User: The target is mannose-binding protein C from Salmoninae.

Target sequence: MRCEFSCVLAFVKYKKAIFVSTFSVTLTALIPGFSSAINYDFTRRVDKKYFVSHKRPGSFDDAVQFCTKRGLVLALPKNEEENTALKQVFEGTLENAWLNVDNSKEGKFQVDLKGHPLTFSKWGDGEPKVPNGDKGCTMLAESGAWQVTYECSFNALIVCEI

Starting minibinder sequence: DDDDDDDEIEEIIDILMLLLQLLQDMADDDEDDEDDEEMIRRLLEFAERNYDRFQRRLPGRNGRIRRRLLSAMQFIMNLFEELLQ

This is the structural model for those sequences.
């Protein structure tokens, strides 16, 4: 017998509920004093991508390491729709978020951290700009524009993509 | 080091909980379309990469807990596989 996708989702949802209930009890018993897992307060699907964030700040290096340790990648919008979706992490606050672009490759902001060429950018006026040879890290501003900072150790929101 | 082992356990738990959160988010959407299947396939691939990455590492002092957590990840991968059938 084959179910429609809806039937399969209901069955999977049922199995998921049983698993979460048992898993939580088992975990508490096996790791005394274990703190709760990170809650991803922000999750946003856009097409075939999820942006996920615990909405805690960190340095640029903190952000890269947080994402990579979990097999995720630091957020990088690939089109206007993704840029608009990621912007929602701010919920109207005056904050910035790190993006997966710096100038470590050839001193330019034309590739992601793995060296893949950018196919989309939304640079603000006068961006990207740092003094020649200086390290710069890219942020998404509350306005949705991309800007560079040489202060890569400042705190900005950590957002990963899957 | 003991700190490295605790960090790995937290990472595995974070990934497990993230996958469950996203599975619930997709189930609540009530839409059945081709984009959902592709997203589920990407989440399965993400889970498989992490399973393989952690399985390759040598267990530390939490080896028993680590094995149970990786078994839990395999259970979640099976849930995603059922959605793709």
């Amino acid at each position: 017998m084959r179910c429609e996708f809806s039937c399969v989702l209901a069955f999977v949802k049922y199995k998921k509920a049983i698993f979460v209930s048992t898993f939580s009890v088992t975990l508490t018993a096996l790791i005394p004093g274990f703190s709760s897992a990170i809650n991803y307060d922000f999750t946003r699907r856009v097409d075939k991508k999820y942006f996920v964030s615990h909405k805690r700040p960190g340095s640029f290096d903190d952000a890269v390491q947080f994402c990579t340790k979990r097999g995720l990648v630091l957020a990088l919008p690939k089109n206007e729709e993704e840029n608009t979706a990621l912007k929602q992490v701010f919920e109207g606050t005056l904050e910035n978020a790190w993006l997966n672009v710096d100038n470590s490759k050839e001193g330019k902001f034309q590739v992601d951290l793995k060296g893949h060429p950018l196919t989309f950018s939304k640079w603000g006026d006068g961006e990207p700009k740092v003094p020649n040879g200086d390290k710069g890290c890219t942020m998404l501003a509350e306005s949705g524009a991309w800007q560079v900072t040489y202060e890569c150790s400042f705190n900005a929101l950590i957002v990963c993509e899957i | 080091d003991d700190d490295d082992d605790d960090d790995e356990i937290e990472e595995i738990i974070d990934i497990l909980m993230l996958l469950l959160q996203l599975l619930q988010d997709m189930a609540d959407d009530d839409e059945d379309d081709e984009d959902d299947e592709e997203m589920i396939r990407r989440l399965l691939e993400f889970a498989e990469r992490n399973y393989d990455r952690f399985q390759r590492r040598l267990p530390g002092r939490n080896g028993r807990i680590r094995r149970r957590l990786l078994s839990a990840m395999q259970f979640i991968m099976n849930l995603f596989e059922e959605l793709l059938q």

Expert: Every structure and effect on binding here is a computed prediction, not a measurement.

User: The first mutant carries the binder substitutions R42K and F46V. R42 hydrogen-bonds to the backbone of target K48, and F46 rests on target G71, L72 and I162. What happens?

Expert: It shows a predicted gain over the start and becomes the reference, the design that later mutants build on and are compared with. K42 keeps the hydrogen bond and reaches target I162, while V46 stays on target L72. The binder shifts, and its R49 bonds to the backbone of target G71. Smaller side chains may let the second helix settle better, though neither substitution is tested alone.

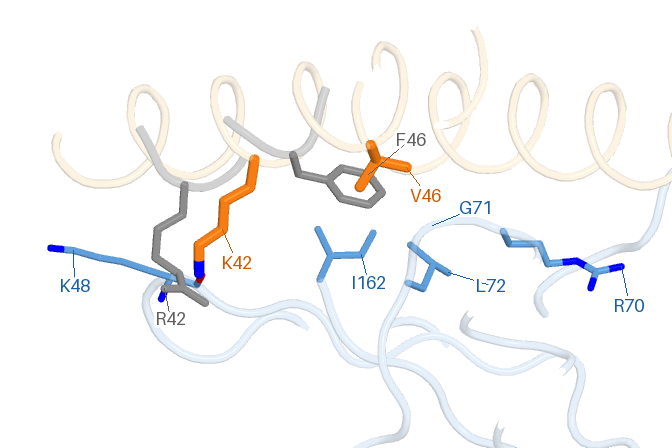
F46V and R42K near target K48, L72 and I162, with old side chains gray, new ones orange and target residues blue. These views use one predicted model apiece and draw its polar contacts as dashes; the discussion ignores those that don't recur across predictions.

User: What about L19K and D25R in the first helix? L19 has no stable target contact, and D25 grazes target T43 and Y50.

Expert: The predicted loss is large. K19 meets target F23 and R25 hydrogen-bonds to target T43, but binder F75 leaves target F23 and binder M39 leaves target I162. The new positive charges may disturb how the helices sit together.

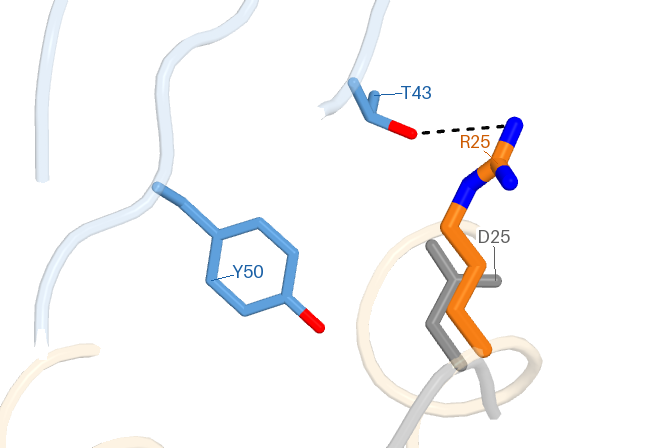
D25R beside target T43 and Y50.

User: Binder M17 lies against target F34, and binder R68 brushes target L30. How do M17Q and R68I fare?

Expert: Predicted binding is about unchanged, so the reference stays. Q17 only skims target F34, A37 and I38, while I68 settles onto target L30. A weaker nonpolar contact in the first helix may offset a better one in the third.

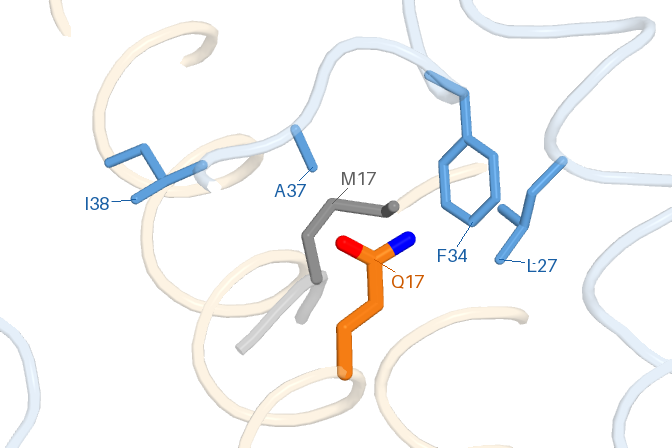
M17Q among target L27, F34, A37 and I38.

User: And L16V with D35E? L16 just reaches target L27. D35 bonds through its backbone to target R45 and sits by target K48 and D47.

Expert: This is a predicted tie, and neither is kept. The pose shifts and V16 meets target F23. E35 repeats the aspartate's contacts, including the like charge near target D47, which may be why it matters little.

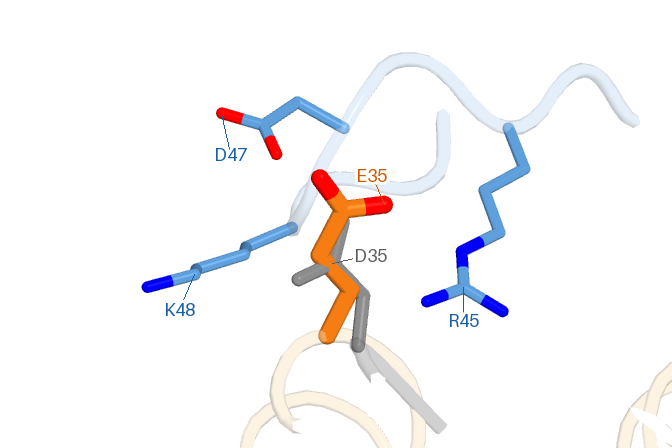
D35E near target R45, D47 and K48, with the old binder laid onto the new pose.

User: What do I15A, A27L and F75Q do? I15 contacts target R70, A27 grazes target K13, K16 and A17, and F75 lies on target F19 and F23.

Expert: They bring a predicted gain, and all three enter the reference. L27, at the end of the first helix, leans on target K16, while A15 keeps target R70 and Q75 keeps target F23. Binder E11 gains a salt bridge to target K69 and contact with target R70. Alanine may make room there while leucine extends the packing, but their shares cannot be separated.

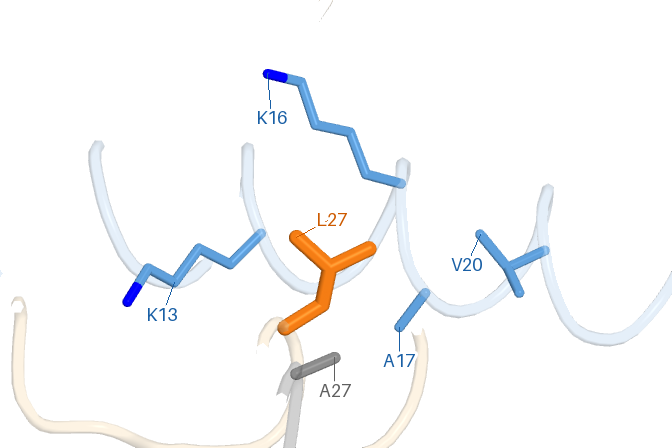
A27L facing target K13, K16, A17 and V20.

User: Binder L43, L79 and L83 touch target I162, F19 and K16, respectively. What follows from L43D, L79A and L83D?

Expert: A large predicted loss follows. The binder cannot be placed reliably, so its new contacts are unknown. Trading these leucines for charged or small residues probably strips nonpolar surface that supports the interface, and perhaps the binder's fold.

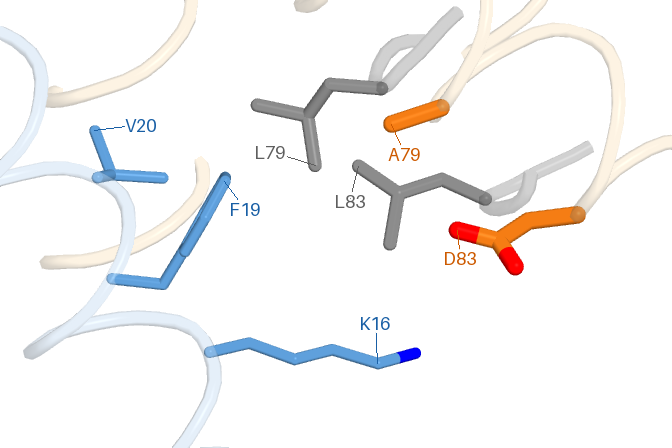
L79A and L83D near target K16, F19 and V20, with the mutant laid onto the reference pose.

User: How about E11I, D35T and N78A? E11 pairs with target K69 and touches target R70, D35 still sits by target R45, D47 and K48, and N78 has no lasting target contact.

Expert: Neither gain nor loss is predicted, and the reference holds. I11 keeps the packing without the salt bridge. T35 adds a hydrogen bond to target R45 and removes the like charge near target D47, so the effects may cancel. A78 stays off the target.

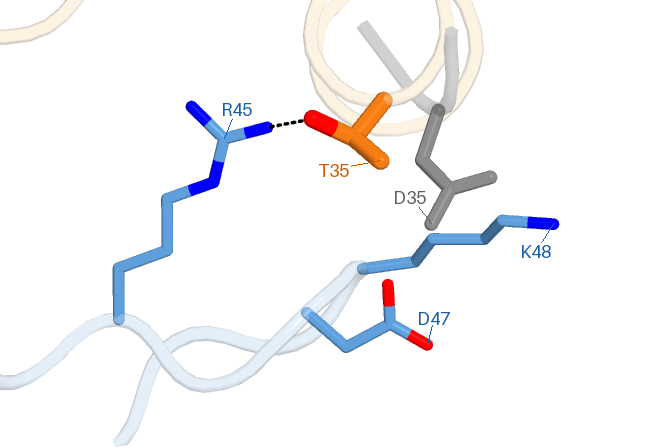
D35T beside target R45, D47 and K48.

User: Consider L18Y, L27V and E31N. L18 rests on target Y40 and V52, L27 on target K16, and loop residue E31 brushes target K13.

Expert: This mutant suffers a large predicted loss. Y18 additionally reaches target H54 and L72, V27 touches target K16 and A17, and N31 skims target R45. However, binder D14 loses its packing against target I38 and Y40. The bulky ring may displace its neighbors, although the other substitutions could contribute.

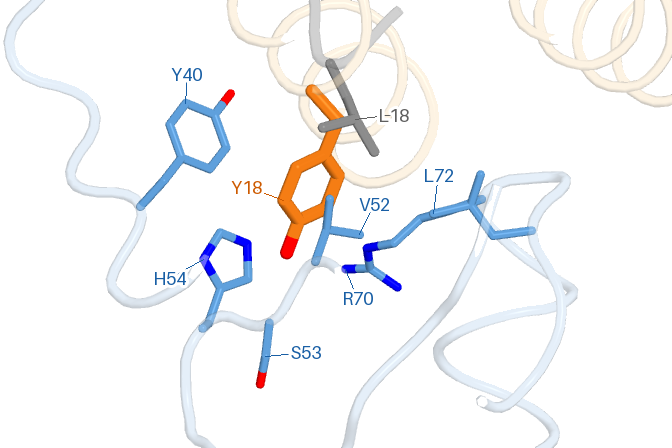
L18Y among target Y40, V52, H54 and L72.

User: What of I13R, D29E and N50G? I13 sits against target I31 and F34, the backbone of D29 bonds to target K13, and N50 bonds to the backbone of target R70.

Expert: The prediction is a large loss. R13 leaves target I31 and bonds to the backbone of target G33, while the hydrogen bonds from binder positions 29 and 50 disappear. Arginine probably suits that nonpolar loop poorly, and glycine may loosen the second helix.

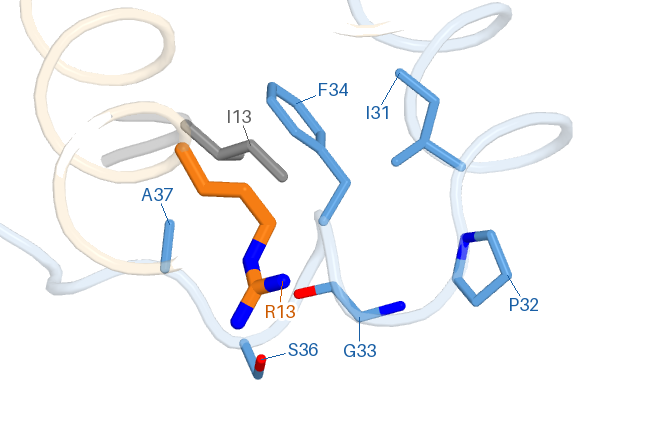
I13R near target I31, G33 and F34.

User: Suppose L19K and D25R are made on the current reference, where L19 grazes target I162 and D25 grazes target T43?

Expert: Again a large loss is predicted. R25 hydrogen-bonds to target T43, K19 finds no stable target partner, and binder M17 and M39 lose target T28 and R45, respectively. The added hydrogen bond apparently cannot pay for the disruption elsewhere.

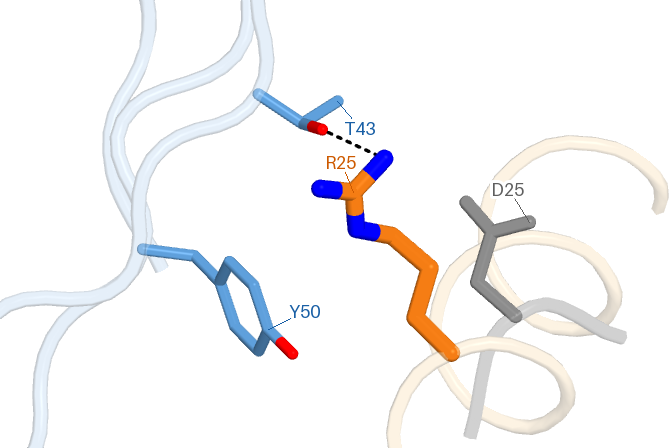
D25R next to target T43 and Y50.

User: How do L18P, D25N and L69V compare? L18 contacts target Y40 and V52, D25 lightly touches target T43, and L69 has no consistent target contact.

Expert: They give a predicted loss. P18 keeps target Y40 but gives up target V52, while N25 and V69 make only glancing contacts. Proline lacks the backbone hydrogen that a helix uses for bonding, so it may distort the first helix as well as covering less surface.

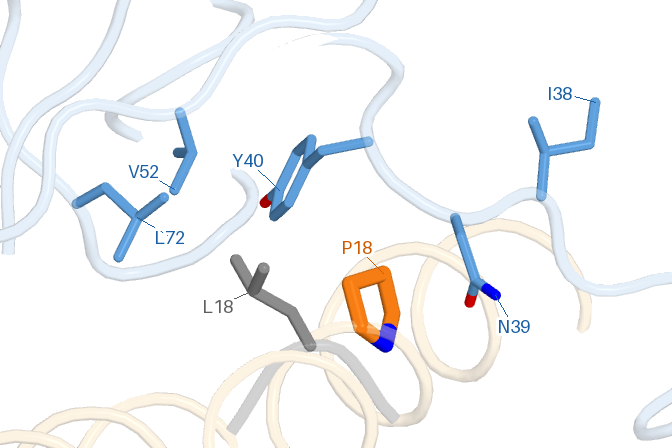
L18P near target Y40, V52 and L72.

User: Binder D36 forms a salt bridge with target R45, and binder P59 lies in a loop off the interface. What do D36N and P59G change?

Expert: Predicted binding stays level, and neither is carried forward. N36 hydrogen-bonds to target R45, and G59 remains out of contact. A neutral polar partner seems sufficient for that arginine.

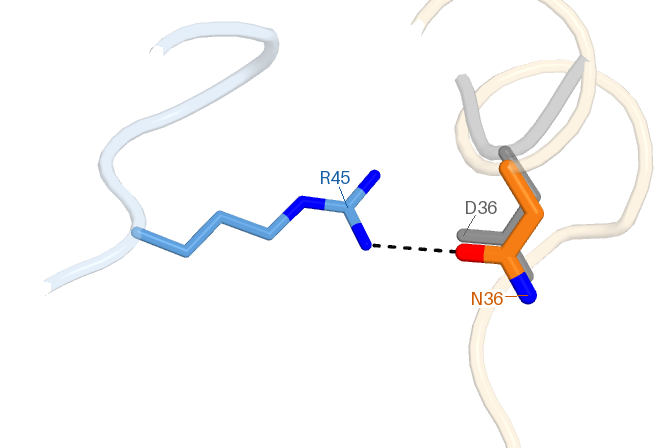
D36N with target R45.

User: And L19K with D28E? L19 brushes target I162, and D28 brushes target A17.

Expert: Here the predicted loss is large. K19 just reaches target R70, E28 holds no target contact, and binder M17 and M39 again lose target T28 and R45. Every mutant containing L19K fares this way, making it the likely cause, though it never appears alone. Its sparse target contacts do not explain this; the leucine may instead support the binder's own core.

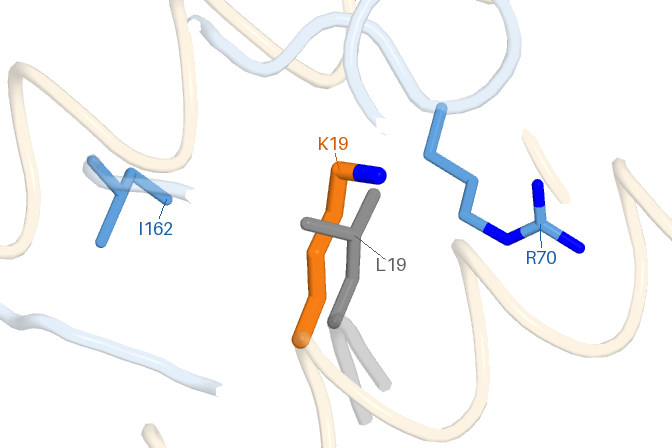
L19K near target R70 and I162.

User: What happens with E10A and E82A? E10 lies against target F34, and E82 has no stable target partner.

Expert: The prediction hardly moves, leaving the reference in place. A10 still touches target F34, and A82 remains clear of the target. Neither negative charge appears essential.

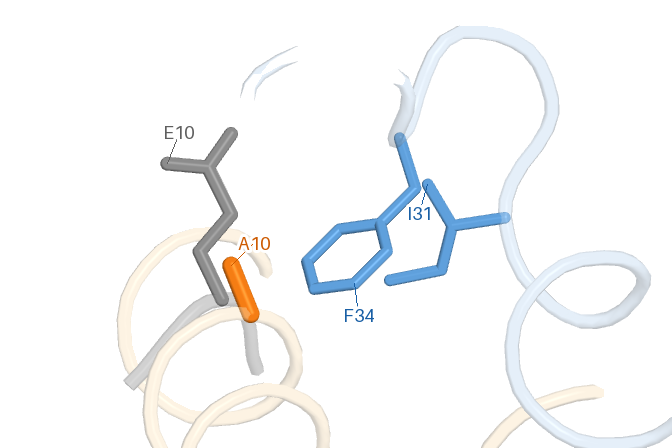
E10A beside target I31 and F34.

User: Take I13L, M17F and L18N. I13 touches target I31 and F34, M17 spans target S24, L27, T28 and A37, and L18 covers target Y40 and V52.

Expert: Together they produce a large predicted loss. L13 keeps the same partners, F17 trades target T28 and A37 for target F34, and N18 hydrogen-bonds to target Y40 but loses target V52. Binder D14 also loses its bond to target Y40. A polar residue on a nonpolar patch could be responsible, as could a rigid ring replacing flexible methionine.

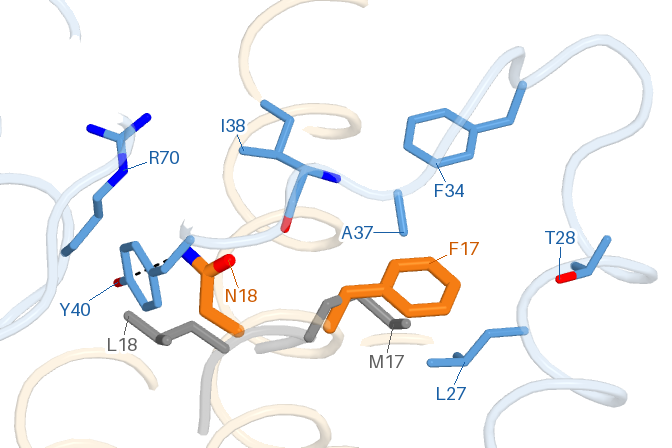
M17F and L18N among target L27, T28, F34, A37 and Y40.

User: What about Q21M, L23I and K42F? Q21 skims target Y40 and T43, L23 rests on target V20, and K42 bonds to the backbone of target K48 while touching target I162.

Expert: A large loss is the predicted result. M21 lies more closely on target Y40 and T43, I23 only grazes target F19 and V20, and F42 meets target Y50 and I162 without the hydrogen bond. The binder shifts, breaking the links from its E11 to target K69 and its D14 to target Y40. The extra nonpolar contact may come at the cost of polar anchoring.

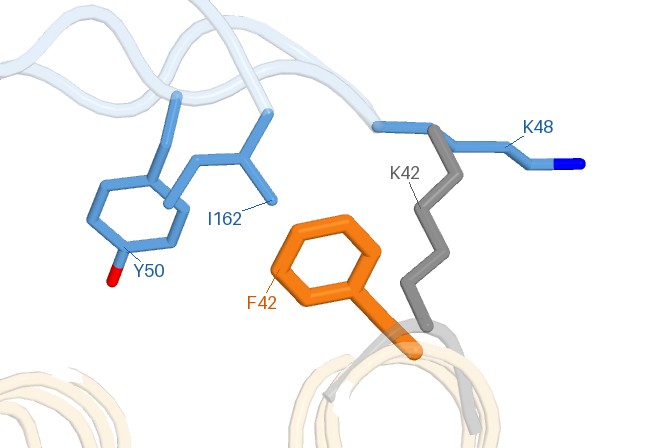
K42F near target K48, Y50 and I162, with the old binder laid onto the new pose.

User: How do L20T, D32Q and E38D turn out? L20 nestles among target V20, F23 and S24, D32 forms a salt bridge with target K13, and E38 leans on target K48.

Expert: They lead to a large predicted loss, with no dependable placement from which to read contacts. Threonine is smaller, more polar and less suited to helices than leucine, so it may undermine packing on the target helix. Removing the charge of binder D32 could also matter.

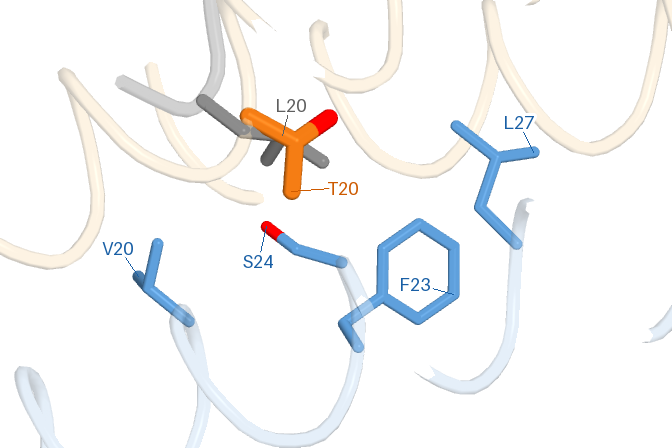
L20T near target V20, F23, S24 and L27, with the mutant laid onto the reference pose.

User: Which design is best overall, and what does this target want from a binder?

Expert: The best carries I15A, A27L, R42K, F46V and F75Q, with a large predicted gain over the start and a confidently modelled interface.

Final sequence: DDDDDDDEIEEIIDALMLLLQLLQDMLDDDEDDEDDEEMIRKLLEVAERNYDRFQRRLPGRNGRIRRRLLSAMQQIMNLFEELLQ

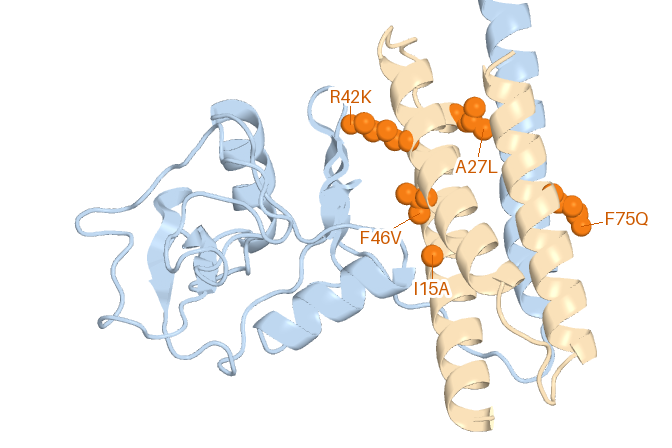
The final complex, with the target pale blue, the binder pale orange and side chains that differ from the start as orange spheres.

The predictions favor a first helix with an aliphatic face: binder I13 on target I31 and F34, binder M17 and L20 along the target helix from V20 to T28, binder L18 on target Y40 and V52, and binder L27 on target K16. Binder L22, M26, M39 and L43 cover the patch around target Y50 and I162, and binder L79 meets target F19. The favored design has compact side chains at binder positions 15 and 46.

Around this face, the predictions favor polar anchors: binder D14 with target Y40 and R70, a hydrogen-bonding residue at binder position 36 for target R45, and binder K42, R49, N50 and R53 for the target backbone. Binder positions 10, 35, 78 and 82 appear tolerant.

Because substitutions come in groups, the warnings are inferences. The predictions argue against charge at binder positions 13, 19, 43 and 83, against aromatic, polar or proline replacements for binder L18, and against shrinking binder L20 or L79. They also disfavor new contacts that displace existing anchors.